The target was the DUF6881 domain-containing protein of Zooshikella ganghwensis.

Target sequence: MNYIKARWLHSDKDYPYLIYSEFSEDRYETRKVEVFYNNEYGFASEYKHTAKTRLGLAPIPSIQELQSNPEFEVGILTKEQFENIWITAINQ

Starting nanobody, numbered sequentially along the chain: QVQLVESGGGLVQAGGSLRLSCAASGFTSYIYYMYWYRQAPGKEREWVAAIDIIWASAEYADSVKGRFTISRDNAKNTVYLQMNSLKPEDTAVYYCYVYDDDDYWGQGTQVTVSA

In silico complex, binder last:
């Protein structure tokens, strides 16, 4: 499993500004946490999701592609860092 | 009121280019995926391209891969389909589509490619 944090630089308040993704070696998302401008957390997994958050249906672009996109500031996470955010999102 | 509005269709000679737009409005939440479909006379509607709105990752039907490019502008909930190297067999009504608990279809825009 791989883990990333992306800050999405945009002005549309209907979209999240932070995205945390767990994805498999084929780059399909398995868990996701989104943070919205109202400080609401959304989450998604195979089994459960909040109203606004869904797992991607297509592979996540490579880290190099995401880092070249000026809309994103992307970093790699550890599993433990992702689990901490996941627990926060599901217990909100 | 939920609406999808396509534009940019027209008549073009084979080998030419067109750029389609799909503007989305009236959705109460953000859109995850936007799709392009097309339907030629007497044929079933077929998928052409899709984009993940967050990651901007795109997928294409084999028949258009390398010639068509889908992109997005989230500031306006607008998706584009750049169609290059057009062929007569690309002649169809092009529809944008969103699934969000229900199916939402645009009215379509006609693309006609002459020999």
């Amino acid at each position: 499993m791989n883990y990333i944090k992306a800050r999405w630089l945009h002005s549309d308040k209907d979209y999240p500004y932070l995205i945390y993704s767990e994805f498999s070696e084929d780059r399909y998302e398995t868990r996701k946490v989104e943070v919205f401008y109202n400080n609401e957390y959304g989450f998604a997994s195979e089994y459960k999701h909040t109203a606004k958050t869904r797992l991607g249906l297509a592979p996540i672009p490579s880290i190099q592609e995401l880092q070249s996109n000026p809309e994103f500031e992307v970093g790699i996470l550890t599993k433990e860092q992702f689990e901490n955010i996941w627990i926060t999102a599901i217990n909100q | 009121q939920v609406q999808l509005v396509e534009s940019g269709g027209g008549l073009v000679q084979a080998g030419g280019s067109l750029r389609l737009s799909c503007a989305a409005s009236g959705f109460t939440s953000y859109i995850y995926y936007m799709y392009w479909y097309r339907q030629a006379p007497g044929k079933e509607r077929e998928w052409v391209a899709a984009i993940d709105i967050i990651w901007a990752s795109a997928e294409y039907a084999d028949s258009v891969k390398g010639r068509f490019t889908i992109s997005r502008d989230n500031a306006k909930n607008t998706v584009y389909l750049q169609m290059n190297s057009l062929k007569p067999e690309d002649t169809a009504v092009y529809y944008c589509y969103v699934y969000d608990d229900d199916d939402y279809w645009g009215q379509g825009t006609q693309v006609t490619v002459s020999a």

All structures and binding outcomes here were computed predictions, not laboratory measurements.

## Candidate 1: p.Tyr33Met

The p.Tyr33Met variant was expected to bind about as tightly as the starting design, which remained the template. In the binder's CDR1, Tyr33 lay against target Gly56 and Leu57 and hydrogen-bonded to the Leu57 backbone. Methionine kept only the Leu57 packing, and binder Tyr32 lost contact with target Lys52. Nonpolar contact with Leu57 appeared to matter more than the hydrogen bond.

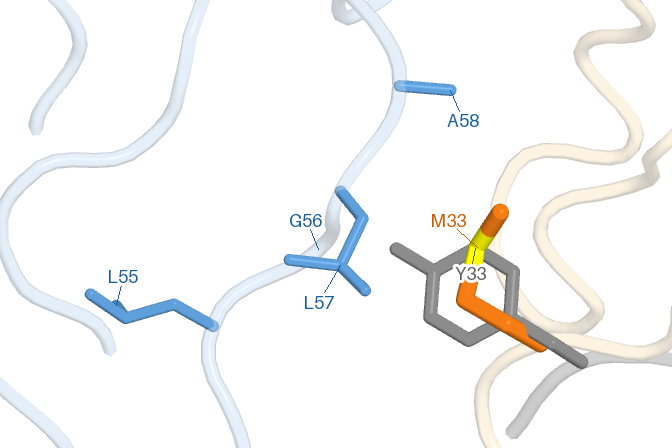
The p.Tyr33Met substitution near target Gly56 and Leu57, with the old side chain gray, the new one orange and target residues blue. Dashes in these pictures mark polar contacts in a single prediction; only those that persist from model to model count as bonds in the text.

## Candidate 2: p.Tyr30Phe

For the binder carrying p.Tyr30Phe, predicted association was disfavored relative to the template. Tyr30 of CDR1 rested against target Asp14, Tyr15, Pro16 and Phe36, hydrogen-bonding to Glu34 and the Lys52 backbone. Without its hydroxyl, the binder could not be placed reliably. A bulky ring lacking a polar tip may have been a poor neighbor for the target's Glu34 carboxylate.

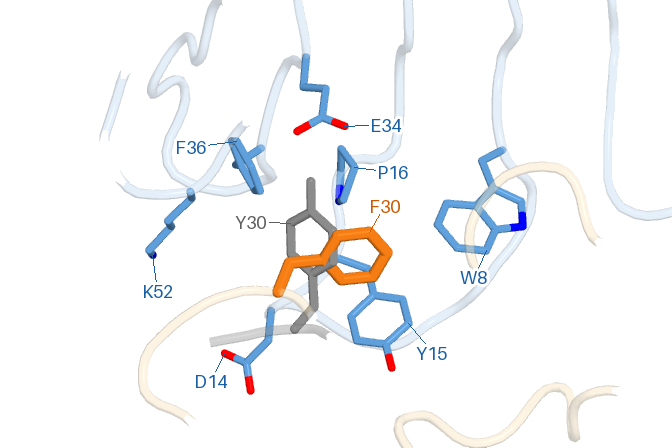
The p.Tyr30Phe substitution near target Tyr15, Glu34, Phe36 and Lys52.

## Candidate 3: p.Ile54Gln/p.Trp55Glu

With p.Ile54Gln/p.Trp55Glu, computed binding came out far weaker than for the template. In CDR2, Ile54 had touched target Trp8, while Trp55 nestled among target Ala6, Ile19, Ile60, Pro61, Leu66 and Phe72 and hydrogen-bonded to Glu29. No dependable binding geometry emerged for the variant. Placing a carboxylate in a hydrophobic pocket beside another acid was plausibly costly, although the substitutions were not tested separately.

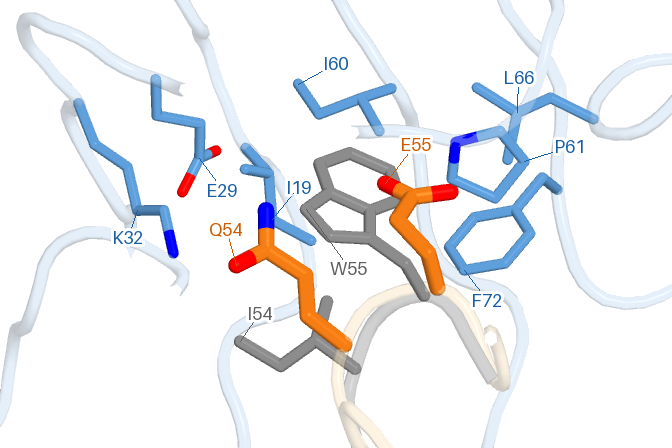
The p.Ile54Gln/p.Trp55Glu variant laid onto the template's pose, near target Ile19, Glu29, Ile60 and Phe72.

## Candidate 4: p.Tyr30Glu/p.Ile53Thr

One would have expected p.Tyr30Glu/p.Ile53Thr to bind more weakly than the template. Binder Tyr30 and the CDR2 residue Ile53 had both contacted target Tyr15, and the variant's position on the target was uncertain. Glutamate might have been repelled by target Asp14 and Glu34, while threonine offered Tyr15 less nonpolar surface; either could have contributed.

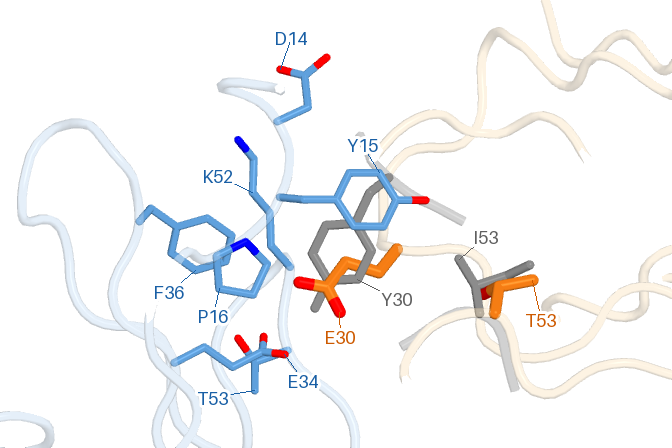
The p.Tyr30Glu/p.Ile53Thr substitutions near target Asp14, Tyr15 and Glu34.

## Candidate 5: p.Ser57Phe

Association of the p.Ser57Phe binder was predicted to be strongly disfavored relative to the template. The small Ser57 of CDR2 sat against target Pro61, which also bordered the pocket holding binder Trp55. With phenylalanine, the complex had no well-defined arrangement, suggesting that there was too little room for a ring.

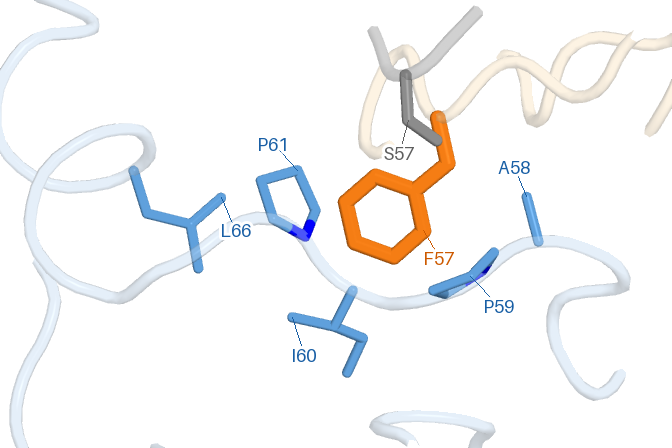
The p.Ser57Phe substitution near target Pro59, Ile60 and Pro61.

## Candidate 6: p.Glu59Val

With p.Glu59Val, modelled binding came out far stronger, and this candidate became the template. Glu59 of CDR2 had only grazed target Ala58 and Pro59, whereas valine settled against Ala58. Binder Ala50 gained contact with target Leu57, Tyr33 moved its hydrogen bond from the backbone of target Leu57 to that of Leu55, and Tyr32 lost its bond to the target's Arg54 backbone. Exchanging a charge for a compact hydrocarbon probably suited this nonpolar loop, even though binder Asp52 came close to the like-charged target Glu29.

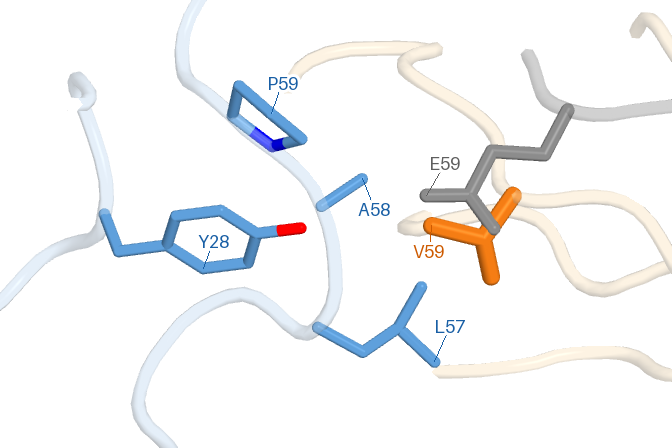
The p.Glu59Val substitution near target Leu57, Ala58 and Pro59.

## Candidate 7: p.Ile54Ala

The p.Ile54Ala variant was expected to bind more tightly than the template, and it was carried forward. In that template, binder Ile54 contacted target Trp8 and Ile19; alanine retained only Trp8. The contacts alone did not explain the gain, but a smaller side chain may have relieved crowding against the target's strands.

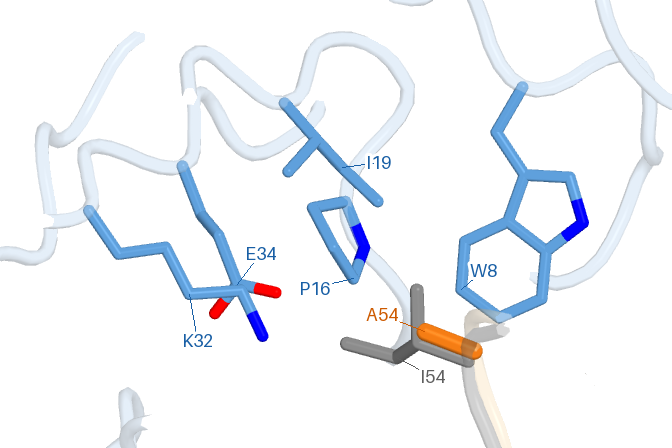
The p.Ile54Ala substitution near target Trp8 and Ile19.

## Candidate 8: p.Val59Ser

For the binder carrying p.Val59Ser, computed association was less favorable than for the template. Binder Val59 leaned on target Leu57 and Ala58, which the smaller, polar serine scarcely reached. This suggested that valine supplied useful nonpolar contact, beyond simply removing the original charge.

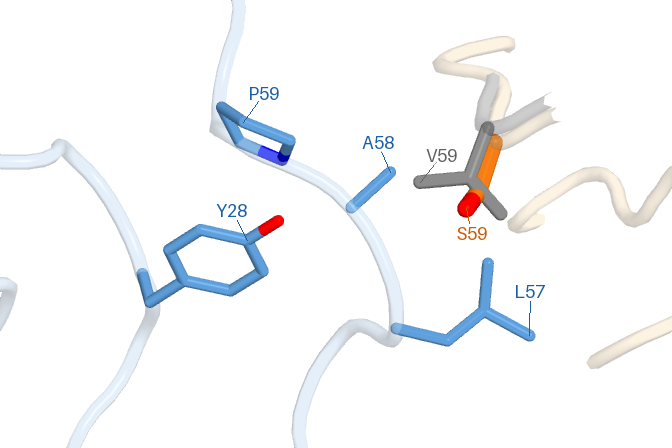
The p.Val59Ser substitution near target Leu57 and Ala58.

## Candidate 9: p.Tyr32Phe

With p.Tyr32Phe, predicted binding was about equal to that of the template, which was retained. Tyr32 of CDR1 lay along target Lys52 and Arg54 and hydrogen-bonded to the Ala51 and Lys52 backbone. Phenylalanine gave up those bonds but covered Lys52, Thr53 and Arg54. Elsewhere, binder Trp55 gained packing with target Glu29, while contacts from binder Tyr30, Ile31 and Lys76 to target Glu34, Tyr15 and Trp8, respectively, were lost. The ring alone seemed sufficient at position 32.

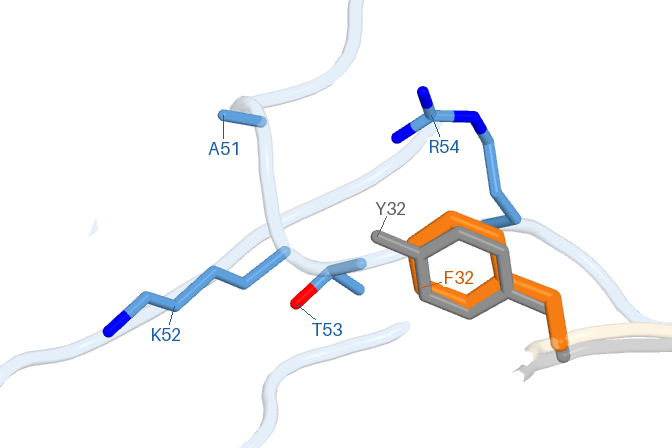
The p.Tyr32Phe substitution near target Ala51, Lys52, Thr53 and Arg54.

## Candidate 10: p.Ile31Gly/p.Tyr33Phe

One would have expected p.Ile31Gly/p.Tyr33Phe to bind much more weakly than the template. The backbone of binder Ile31 had hydrogen-bonded to target Tyr15, but glycine made no lasting contact. Phe33 spread along target Arg54 through Leu57 without tyrosine's bond to the Leu55 backbone, and binder Tyr30 lost its hold on target Pro16 and Glu34. Glycine's flexibility may have loosened CDR1, though its effect was not isolated.

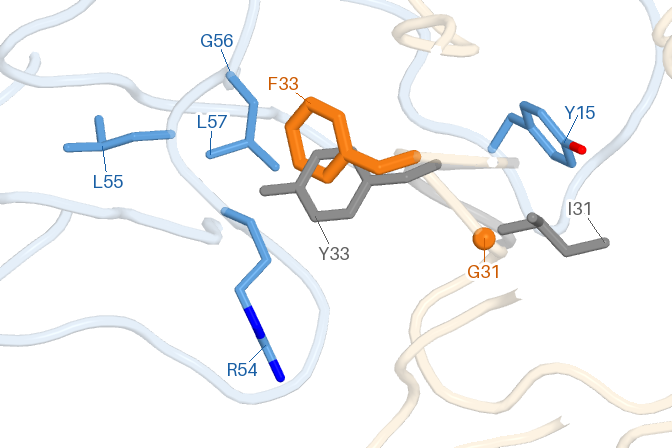
The p.Ile31Gly/p.Tyr33Phe substitutions near target Tyr15 and Arg54 through Leu57.

## Candidate 11: p.Ala54Met

Predicted association of the p.Ala54Met binder was disfavored relative to the template. Methionine extended past target Trp8, alanine's partner, to Ile19 and Glu34, yet binder Ile31 lost its backbone hydrogen bond to target Tyr15. As with isoleucine, extra bulk at position 54 seemed to hinder the fit despite touching more of the target.

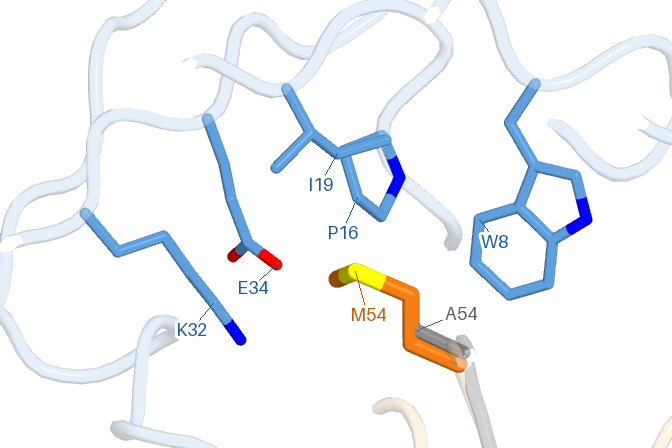
The p.Ala54Met substitution near target Trp8, Ile19 and Glu34.

## Candidate 12: p.Tyr30Val/p.Tyr35Leu

With p.Tyr30Val/p.Tyr35Leu, computed binding roughly matched the template, and neither substitution was kept. Val30 still touched target Tyr15 but lacked tyrosine's contacts with Pro16, Phe36 and Glu34, including the hydrogen bond. Also in CDR1, Leu35 no longer reached target Leu57 as Tyr35 had. The contacts did not explain this tolerance, but a bond from position 30 to Glu34 was apparently not indispensable.

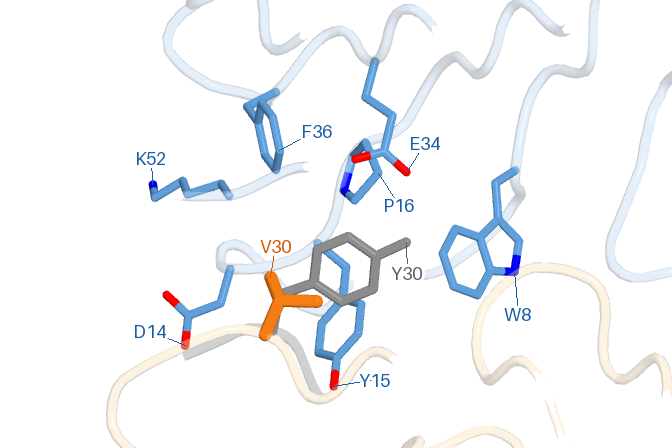
The p.Tyr30Val substitution near target Tyr15, Pro16, Glu34 and Phe36.

## Candidate 13: p.Thr28Leu/p.Tyr30Arg

The p.Thr28Leu/p.Tyr30Arg variant was expected to bind more tightly, and it replaced the template. At CDR1 position 28, leucine merely brushed target Asp14, as threonine had. Arg30 ran along target Asp14, Tyr15 and Pro16, formed a salt bridge with Glu34 in place of tyrosine's hydrogen bond, and bonded to the Lys52 backbone. A long, positive side chain plausibly complemented this acidic patch, although a contribution from Leu28 could not be excluded.

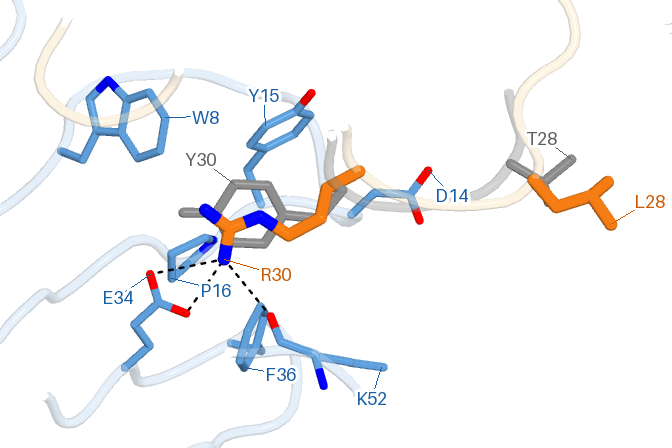
The p.Thr28Leu/p.Tyr30Arg substitutions near target Asp14, Tyr15, Glu34 and Lys52.

## Candidate 14: p.Tyr33Phe/p.Ile53Val

For the binder carrying p.Tyr33Phe/p.Ile53Val, modelled association was on par with the template, which stayed in place. Phe33 lost the hydrogen bond to the target's Leu55 backbone but contacted Arg54 and Gly56 as well as Leu57. Val53, like isoleucine, only skimmed target Trp8 and Tyr15. Tolerance of Phe33 here pointed toward Gly31 as the liability in candidate 10, though the backgrounds differed.

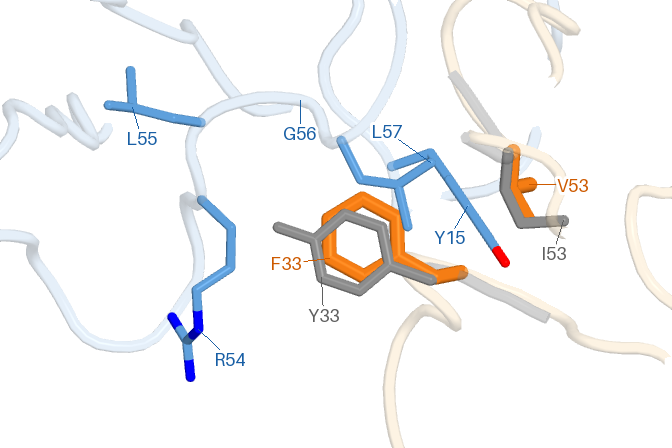
The p.Tyr33Phe/p.Ile53Val substitutions near target Tyr15, Arg54, Gly56 and Leu57.

## Candidate 15: p.Trp55Phe/p.Val59Glu

With p.Trp55Phe/p.Val59Glu, predicted binding came out far weaker than for the template. Phe55 stayed in the hydrophobic pocket but lost tryptophan's contact with target Ile4 and its hydrogen bond to Glu29. Glu59 touched target Ala58 and Pro59 and hydrogen-bonded to Tyr28, while binder Ala50 parted from target Leu57. Because this reversed the large gain of candidate 6, glutamate could have explained much of the decline, leaving the cost of Phe55 uncertain.

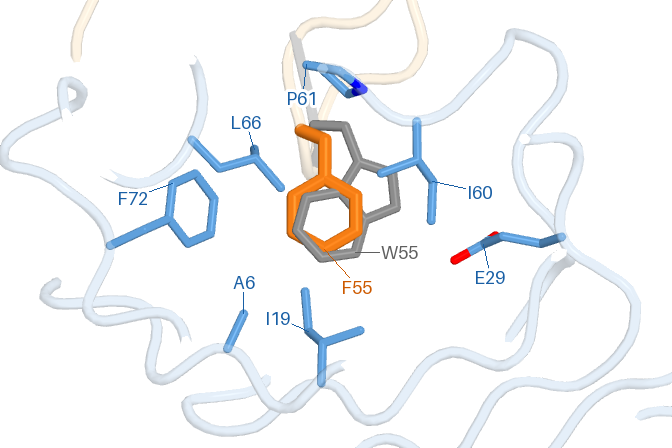
The p.Trp55Phe substitution near target Ile19, Glu29, Ile60 and Phe72.

## Candidate 16: p.Tyr33Glu

One would have expected p.Tyr33Glu to bind less tightly than the template. Glutamate still touched target Leu57 but lost the bond to the Leu55 backbone, and the binder's framework Lys76 drew away from target Trp8 and Tyr15. Since methionine and phenylalanine had been tolerated without such a bond, charge beside the nonpolar Leu57 was the likelier problem.

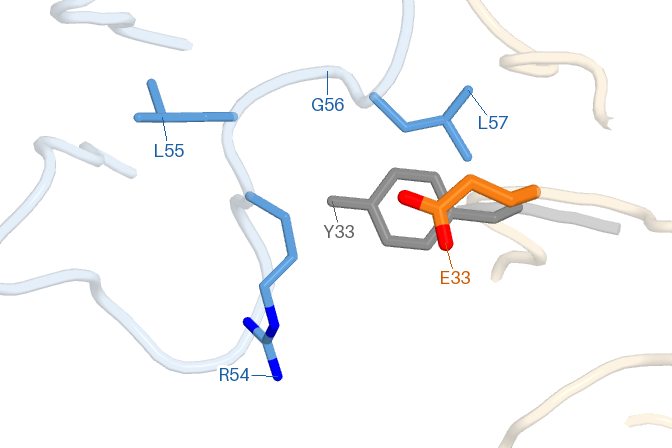
The p.Tyr33Glu substitution near target Leu55, Gly56 and Leu57.

## Candidate 17: p.Arg30Ser

For the binder carrying p.Arg30Ser, computed association was disfavored relative to the template. Serine touched only target Tyr15, forfeiting the Glu34 salt bridge, the Lys52 backbone bond and contact with Asp14 and Pro16. Binder Tyr32 also slipped off target Thr53. Because Leu28 was unchanged, the result supported a contribution from arginine itself, probably through its reach and charge.

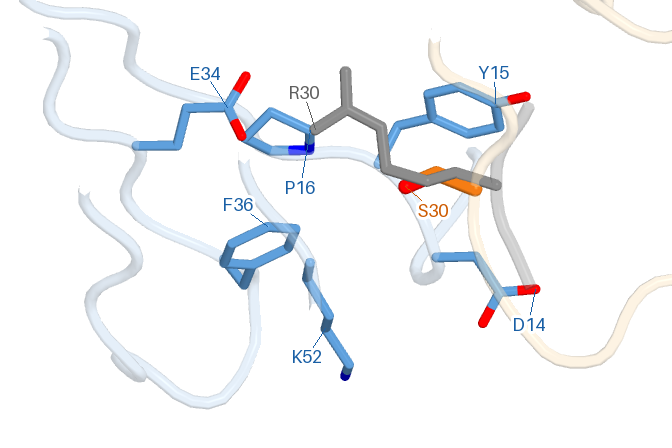
The p.Arg30Ser substitution near target Asp14, Tyr15, Glu34 and Lys52.

## The final design

Candidate 13, carrying p.Thr28Leu/p.Tyr30Arg/p.Ile54Ala/p.Glu59Val relative to the start, was the best overall. It was predicted to bind far more strongly than the starting nanobody, with a confidently modelled interface.

Final sequence: QVQLVESGGGLVQAGGSLRLSCAASGFLSRIYYMYWYRQAPGKEREWVAAIDIAWASAVYADSVKGRFTISRDNAKNTVYLQMNSLKPEDTAVYYCYVYDDDDYWGQGTQVTVSA

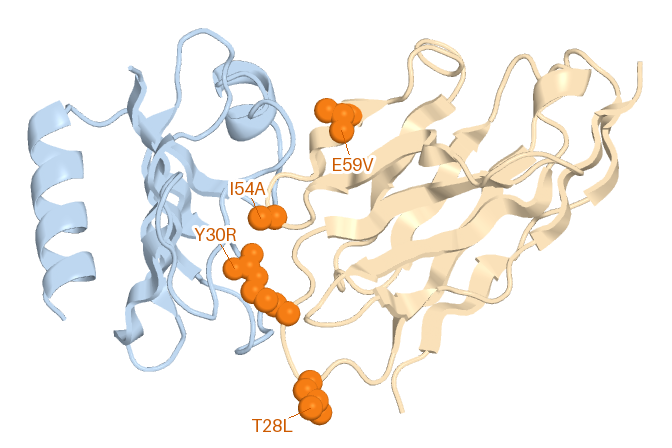
The final complex, with the target pale blue, the binder pale orange and the side chains that differ from the start as orange spheres.

In CDR2, the predictions favored a compact nonpolar residue at position 59, against target Ala58, and small residues at 54, facing target Trp8, and 57, facing target Pro61. Trp55 filled the main hydrophobic pocket and hydrogen-bonded to target Glu29; it appeared worth preserving, although it was never replaced alone.

In CDR1, they favored arginine at position 30, paired with target Glu34, and retention of Ile31, whose backbone bonded to target Tyr15. Position 32 accepted either tyrosine or phenylalanine along target Lys52 to Arg54, and position 33 suited a sizable uncharged side chain against target Leu57. Framework Arg72, salt-bridged to target Glu71, and Lys76, against target Trp8, His10 and Tyr15, also contributed contacts but were never varied.

The predictions argued against bulk at binder positions 54 and 57, glutamate at 33 or 59, serine at 59, and phenylalanine or serine at 30. Less certainly, since they appeared only in pairs of substitutions, glutamate at 30 or 55 and glycine at 31 were also best avoided.